A tryptophan, with its broad, flat ring, stands out from one helix of the site on our target, a DUF7681 family protein from Rhodococcus. The binder is a 77-residue minibinder with three helices.

Target sequence: MSHADPRSTADIDHRFSFHPASSPERVTAHEKVREGCKALAHYLDELLPGGREKSLALTNLEQTMMWANAAVARQTQADA

Starting binder: DREVIEGLRFLAEIARRDGNDEAADLFADLADEIAEVGDPKEYLKDVRFPDDDSSPEEGAINLVRALVDALRRRRSQ

Structure prediction before any mutation:
């Protein structure tokens, strides 16, 4: 425990990120879509007054994510 | 708000490649407006969205158009 150092910590972070997430080529556009939509959801949640308009905004955002994932799937199929 | 801007610009890229230039322009415009606005809460408090009947594509356009229009009102005032 007390023998962990910055080099071993950095190496572990790198190796675990590599193994669980696979290679950088496997970081997919789907993950970027999800993270972007999640960030936008938090943005709207903080800024819109509660009620009907916030609910509609978040519903439309879920629709946005569905559309974007479908578009990504079309693009990756076309590139293949 | 950096994550939001980056996310919107990626969505614009996706829409452009999908052939939906209207949505691509809207996503890019929204990212630009968010990057420039100092107090978005004042301008977003009155935003309104259509009630429904949306496909995923229509939902995306409705969302982004409403937000862009709201933020752009600060430039007209």
């Amino acid at each position: 425990m007390s023998h962990a150092d910055p080099r071993s910590t950095a190496d572990i972070d790198h190796r675990f990120s590599f193994h669980p997430a696979s290679s950088p080529e496997r970081v997919t556009a789907h993950e970027k879509v999800r993270e972007g939509c999640k960030a936008l959801a938090h943005y709207l949640d903080e800024l819109l007054p509660g009620g009907r308009e916030k609910s509609l905004a978040l519903t439309n955002l879920e629709q946005t994510m569905m559309w974007a994932n479908a578009a990504v799937a079309r693009q990756t199929q076309a590139d293949a | 708000d950096r994550e939001v801007i980056e996310g919107l610009r990626f969505l614009a890229e996706i829409a452009r490649r999908d052939g939906n230039d209207e949505a691509a322009d809207l996503f890019a415009d929204l990212a630009d407006e968010i990057a420039e606005v100092g107090d978005p809460k004042e301008y977003l408090k009155d935003v309104r969205f259509p009630d429904d009947d949306s496909s995923p594509e229509e939902g995306a356009i409705n969302l982004v158009r409403a937000l862009v229009d709201a933020l752009r009102r600060r430039r007209s005032q």

That tryptophan is the target's Trp67, and the binder's first and third helices both reach it. A long binder loop runs past the target's Leu47 and on to Arg52, Glu53 and Leu56. Every structure here, and every effect of a sequence change, comes from computational prediction rather than measurement. Each mutant is built on the running best and compared with it, and edited positions always belong to the binder.

Mutate Leu8 to Val, Ala15 to Leu, Pro56 to His and Ala60 to Leu, and predicted binding is greatly diminished. No reliable complex emerges, so only the old contacts can guide us. Ala15 and Pro56 lie against the target's Trp67 and Ala60 against its Thr64, while Leu8 only grazes its Leu40. Larger side chains may crowd these close fits, though no single edit can be blamed.

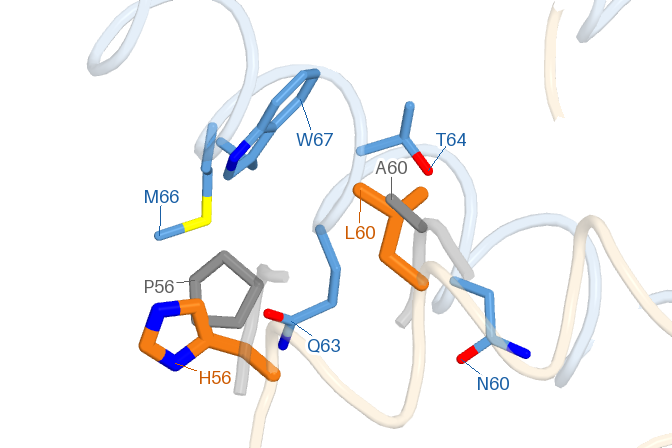
Pro56 to His and Ala60 to Leu, overlaid on the earlier pose near the target's Thr64 and Trp67, with old side chains gray, new ones orange and target residues blue. Throughout, dashed lines are the polar contacts of just the one model drawn; the text counts only contacts that most of the models share.

Swap Asp51 to Glu and Gly59 to Asn, and the binder is predicted to bind much like the running best. In the loop, Glu51 fails to keep the salt bridge to the target's Arg52. In the third helix, Asn59 rests against the target's Gln63, which glycine hardly reached. The changes may cancel, or both may matter little. Neither is kept.

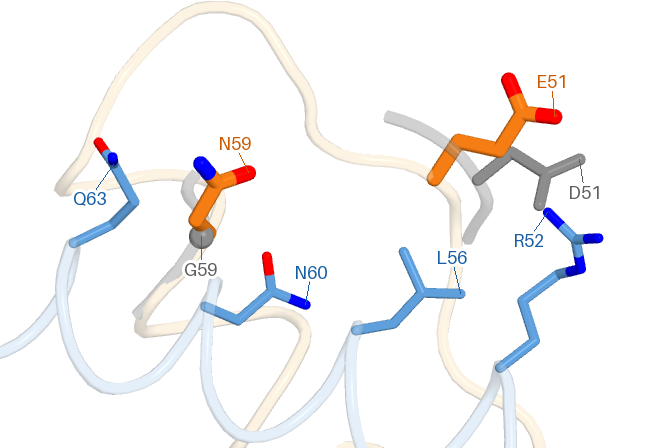
Gly59 to Asn and Asp51 to Glu, with the target's Arg52 and Gln63.

With Val4 to Leu, Ala23 to Leu, Tyr43 to His and Asp52 to Pro, the modelled mutant appears to be a stronger binder. Leu4 meets the same target residues as valine did, Ala39, Leu40 and Tyr43, with more nonpolar surface to offer. Leu23 newly reaches the target's Trp67 and Pro52 its Thr59, while His43 brushes its Glu46 and Leu47.

The loop also resettles. Pro40 loses its contacts, Lys41 meets the target's Glu46, and the binder's Leu44 gains a backbone hydrogen bond with the target's Leu47 and touches its Leu48. Better nonpolar coverage plausibly helps, but the credit is shared. All four edits enter the running best.

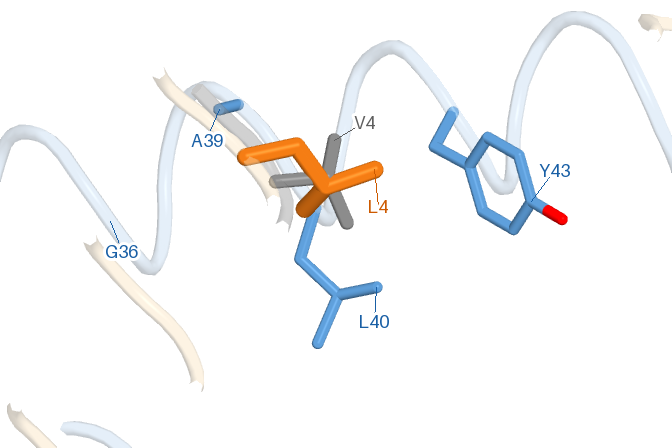
Val4 to Leu beside the target's Ala39, Leu40 and Tyr43.

In this binder, Glu42 to Phe, Arg48 to Tyr, Pro56 to Ile and Glu57 to Leu sharply reduce predicted binding. The mutant cannot be placed with confidence. Glu42 and Arg48 had only marginal contacts, whereas Pro56 and Glu57 both leaned on the target's Trp67. Proline often suits the first turn of a helix, so replacing it may disturb both the backbone and the fit.

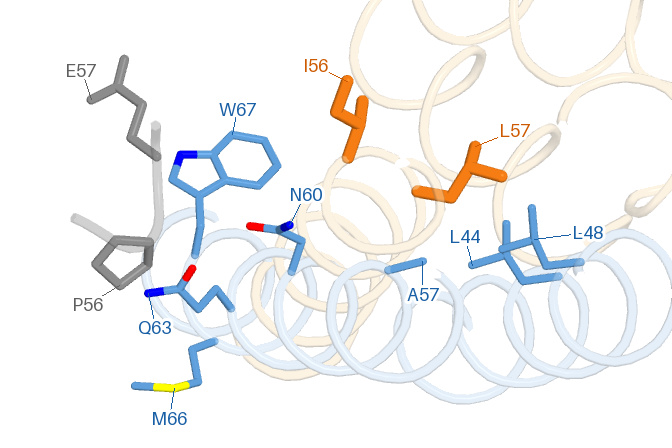
Pro56 to Ile and Glu57 to Leu, overlaid on the earlier pose near the target's Gln63 and Trp67.

Versus the running best, the mutant with Phe10 to Tyr and Leu23 to Ile is predicted to be much the weaker binder. Tyr10 stays against the target's Ala29 and Lys32 but loses Val33, perhaps because a hydroxyl suits this largely nonpolar patch poorly. Ile23 still touches the target's Trp67, although its branched side chain is less at home in a helix. The loop's backbone bond to the target's Leu47 also disappears.

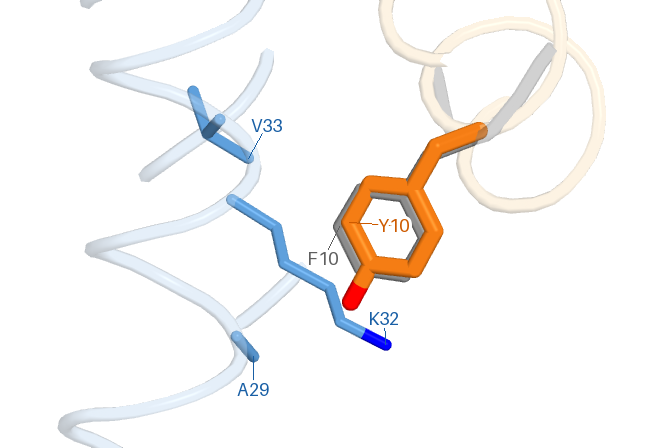
Phe10 to Tyr beside the target's Ala29, Lys32 and Val33.

The mutant carrying Phe49 to Gly and Ser55 to Asn is expected to bind less tightly than the running best. Phe49 covered the target's Leu48, Glu53, Leu56 and Ala57, with a backbone hydrogen bond to Glu53. Glycine leaves that surface bare and probably loosens the loop, where Pro50 and Pro52 also lose contacts. Asn55 gives up only a faint touch on the target's Gln63.

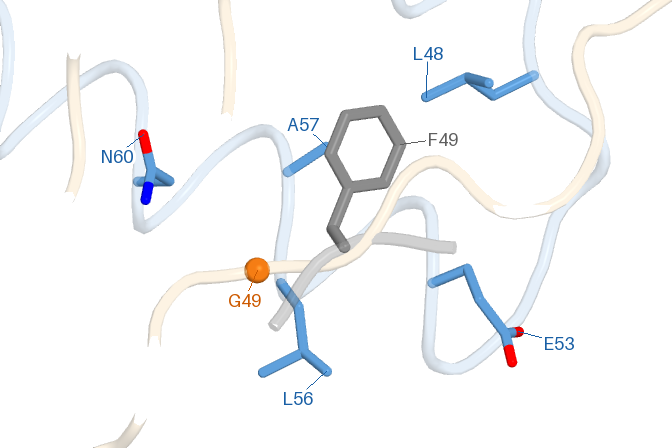
Phe49 to Gly beside the target's Leu48, Glu53, Leu56 and Ala57.

Mutate Phe10 to Tyr and Phe49 to Tyr, and computed binding is diminished. This time Tyr10 keeps the contacts of phenylalanine, so losing the target's Val33 is not inevitable. Tyr49 loses the target's Leu48 and the backbone bond to its Glu53, and Pro50 no longer bonds to its Asn60. The added hydroxyl may push the loop out of position.

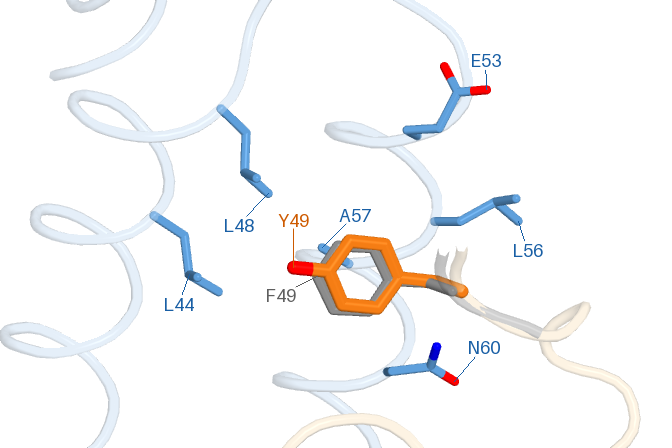
Phe49 to Tyr among the target's Leu48, Glu53, Leu56 and Asn60.

Swap Phe49 to Met and Gly59 to Asn, and we get a stronger binder in the prediction. Met49 keeps the backbone bond to the target's Glu53 and still covers Leu56 and Ala57. It gives up the target's Leu48, which the binder's Val47 now reaches, and Asn59 again meets the target's Gln63. A flexible nonpolar chain may fit here better than a rigid ring. Asn59 brought no net gain earlier, but it was paired with another edit, so methionine's share is uncertain. Both edits join the running best.

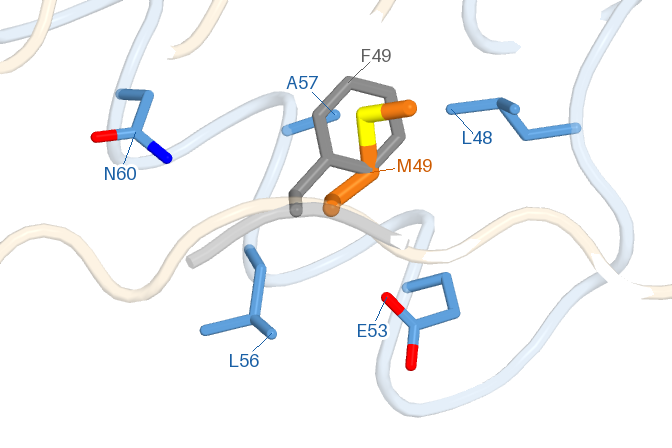
Phe49 to Met beside the target's Glu53, Leu56 and Ala57.

With Leu4 to Val and Lys41 to Pro, the modelled mutant looks like a far weaker binder. Val4 keeps the same target neighbours, and Pro41 touches the target's Leu47 where lysine by now had no lasting contact. The losses lie elsewhere: Ile14 leaves the target's Trp67, Arg17 leaves its Gln75, and the loop's backbone bond to its Leu47 breaks. Proline may distort the loop, or valine may fill its site less well.

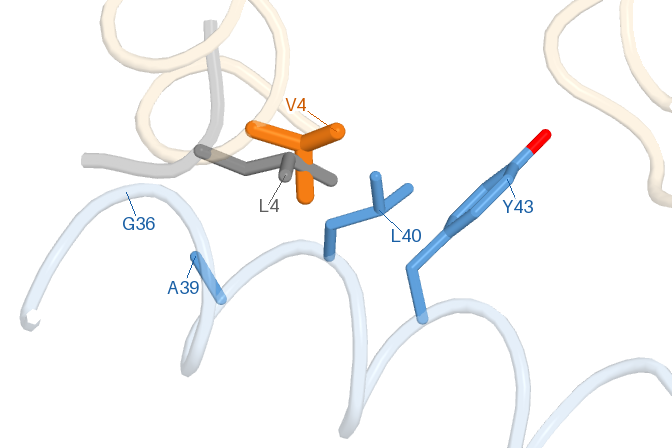
Leu4 to Val beside the target's Ala39, Leu40 and Tyr43.

In this binder, Ile14 to Val and Asp51 to Glu leave predicted binding essentially unaltered. Val14 still touches the target's Trp67 and Val72 and keeps its backbone bond to Gln75. Here Glu51 preserves the salt bridge with the target's Arg52. Some contacts lapse, including the backbone bond to the target's Leu47, so losing that bond need not be costly. The running best stands.

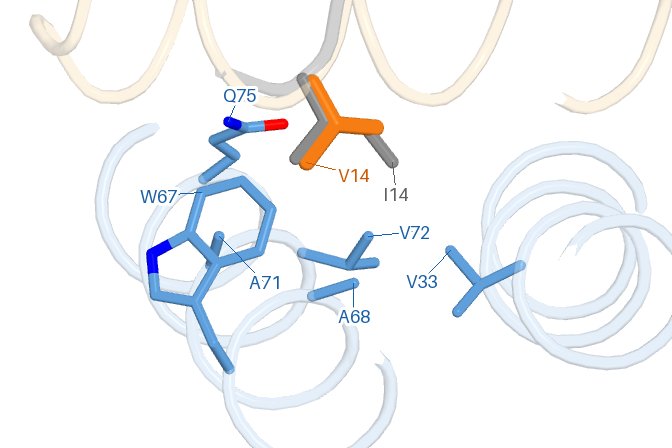
Ile14 to Val near the target's Trp67, Val72 and Gln75.

Versus the running best, the mutant with Phe10 to Tyr and Leu44 to Arg is predicted to be by far the weaker binder. Its placement is unreliable. The binder's Leu44 lay against the target's Leu47, a nonpolar partner that offers nothing to a positive charge. Tyr10 has already appeared in weaker mutants, so either edit could be responsible.

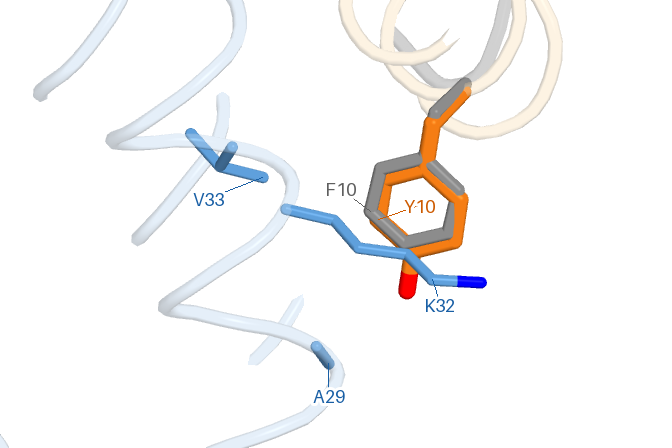
Phe10 to Tyr, with the target's Ala29, Lys32 and Val33.

The mutant carrying Leu4 to Glu and Leu67 to Val is expected to bind much less tightly, and no trustworthy arrangement is found. Glutamate would bring a charge against the target's Ala39, Leu40 and Tyr43, where shedding water is likely to be costly. In the third helix, valine may be too short to replace leucine against the target's Leu44.

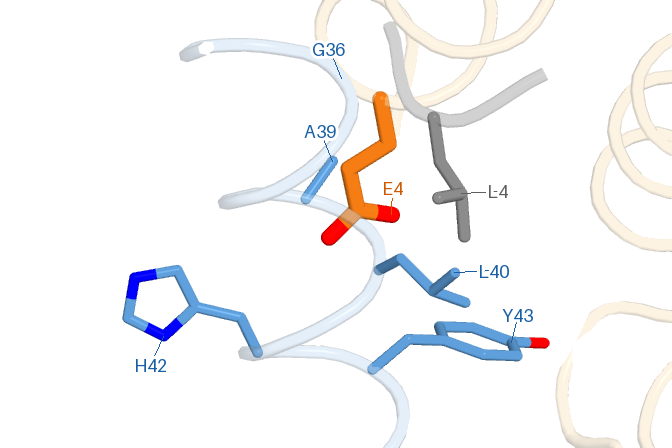
Leu4 to Glu near the target's Ala39, Leu40 and Tyr43.

Mutate Phe10 to Tyr, Leu11 to Val, Leu44 to Trp and Leu71 to Asn, and predicted binding falls steeply. The complex is too uncertain to read. Phe10 and Leu11 shared the target's Val33, while the binder's Leu44 and Leu71 shared its Leu47. Both nonpolar clusters change in size and polarity at once, so we cannot separate the effects.

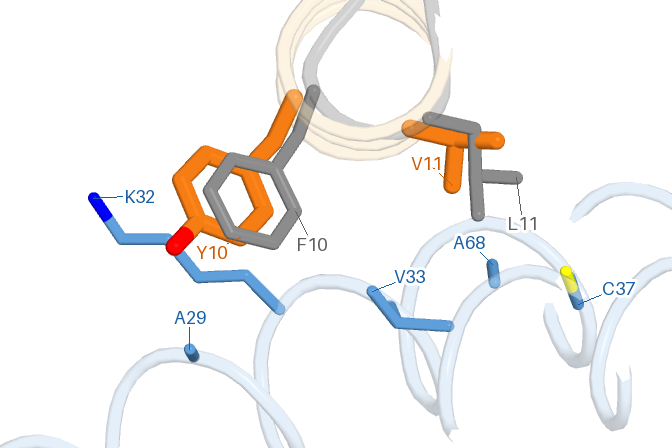
Phe10 to Tyr and Leu11 to Val around the target's Val33.

Swap Leu44 to Phe and Leu67 to Gln, and the binder ends up far weaker by prediction, without a dependable position on the target. Phenylalanine stays nonpolar but changes the shape presented to the target's Leu47. Glutamine puts a polar amide where leucine met the target's Leu44. Either could spoil a close fit between leucines.

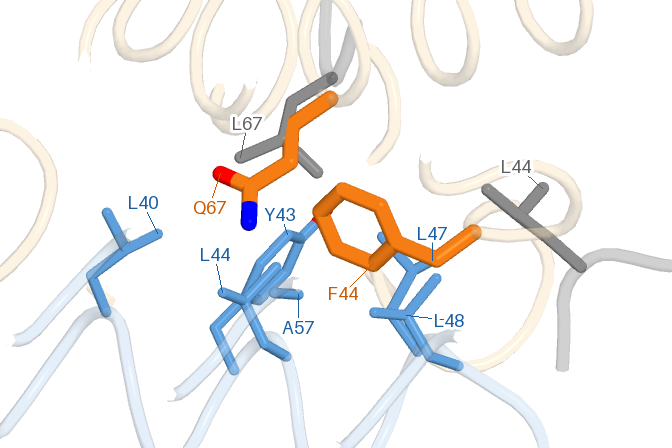
Leu44 to Phe and Leu67 to Gln, overlaid on the earlier pose near the target's Leu44 and Leu47.

With Pro40 to Glu and Arg48 to Thr, the modelled mutant seems no different as a binder. In the running best, Pro40 is back against the target's Tyr43 and Leu47, and Glu40 gives up those contacts. Thr48 skims the target's Glu53 just as arginine did. These loop positions appear to contribute little, and neither edit is adopted.

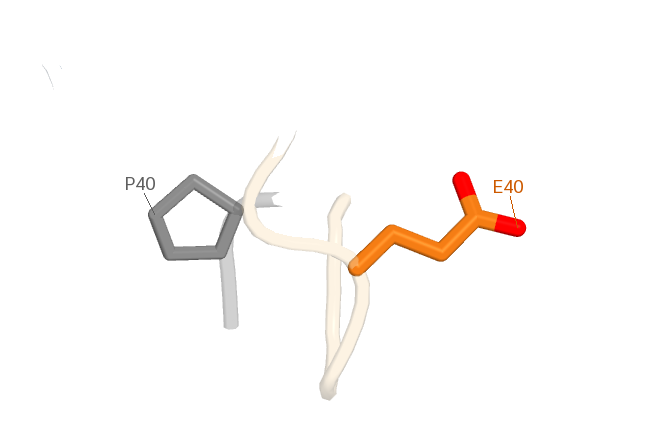
Pro40 to Glu, with the old binder overlaid on the new pose and no target residue near enough to draw.

In this binder, Phe27 to Val, His43 to Phe, Leu44 to Tyr and Arg48 to Gln greatly reduce computed binding. No convincing complex forms. Phe27 reached from the second helix to the target's Thr64, His43 touched its Pro49, and Leu44 its Leu47. Shrinking the first and enlarging the others could open a gap while crowding the loop. Position 48, which accepted threonine, is a less likely culprit.

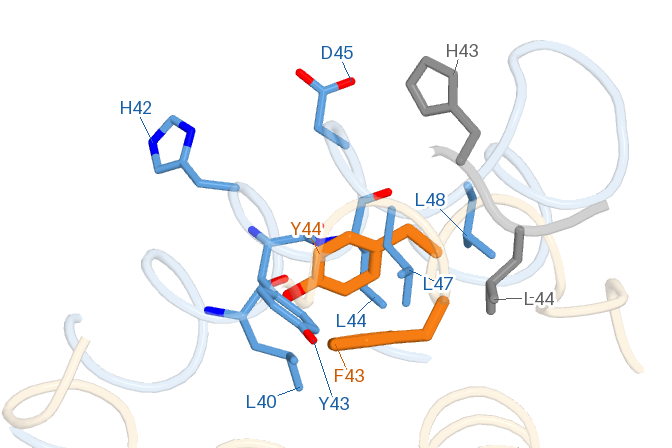
Leu44 to Tyr and His43 to Phe, overlaid on the earlier pose near the target's Leu47 and Leu48.

Versus the running best, the mutant with Phe27 to Leu and Leu44 to Gln is predicted to be much weaker. Again the placement is unresolved. Leucine offers less surface than phenylalanine to the target's Thr64, and glutamine is a polar neighbour for its Leu47. Charged, aromatic and polar replacements at binder position 44 have all fared badly, suggesting a need for leucine's shape as well as its oiliness, although none was tested alone.

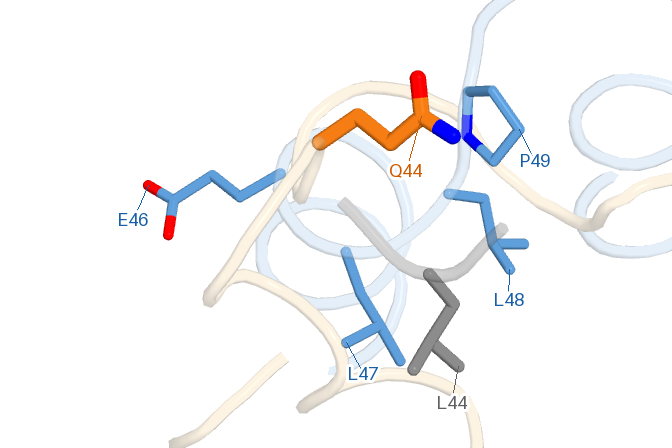
Leu44 to Gln, overlaid on the earlier pose near the target's Leu47, Leu48 and Pro49.

The mutant carrying Arg17 to Thr, Arg48 to His, Pro50 to Ser and Asn59 to Thr is expected to bind far less tightly, with no credible complex to inspect. Arg17 lay along the target's Gln75, Asn59 met its Gln63, and the backbone of Pro50 bonded to its Asn60. Serine could make that bond too, but may leave the loop less ordered, and threonine is a poor helix former. The old contacts do not single out a cause.

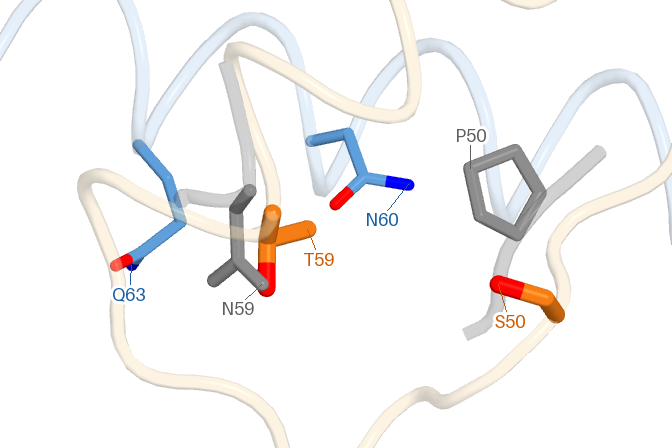
Asn59 to Thr and Pro50 to Ser, overlaid on the earlier pose near the target's Asn60 and Gln63.

The best design overall therefore carries Val4 to Leu, Ala23 to Leu, Tyr43 to His, Phe49 to Met, Asp52 to Pro and Gly59 to Asn. Its interface is confidently modelled, and it is predicted to bind better than the starting binder.

Final binder: DRELIEGLRFLAEIARRDGNDELADLFADLADEIAEVGDPKEHLKDVRMPDPDSSPEENAINLVRALVDALRRRRSQ

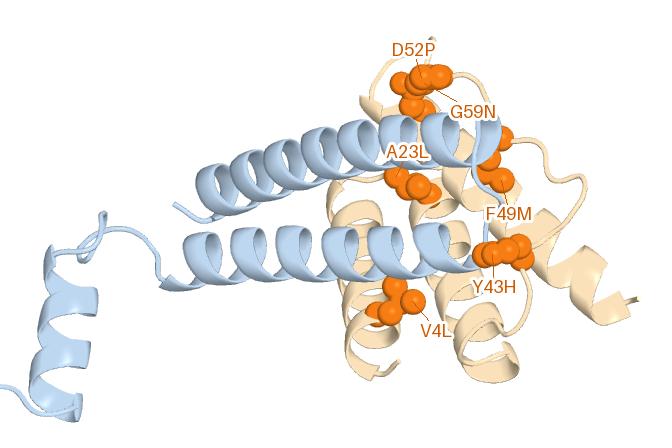
The whole final complex, with the target pale blue, the binder pale orange and side chains that differ from the start as orange spheres.

What does this target want? The predictions favor close nonpolar coverage, with the caution that every mutant combined edits. Around the target's Trp67, they favor the binder's Ile14 or Val14, Leu23, and compact Ala15 and Pro56, with Phe27 and Ala60 against the target's Thr64. They favor Leu4 against the target's Ala39, Leu40 and Tyr43, and Phe10 and Leu11 at its Val33. Leucines at binder positions 44, 67 and 71 suit the target's Leu47 and Leu44, and flexible Met49 suits its Leu56 and Ala57.

Polar contacts complete the favored interface, with the binder's Asp18 paired to the target's Arg74 and backbone bonds from positions 49 and 50 to its Glu53 and Asn60. Binder positions 40, 48 and 51 show some freedom. The predictions argue against extra bulk at 15, 56 and 60, tyrosine at 10, glycine or tyrosine at 49, rings at 44, and charged or polar side chains in place of the interface leucines.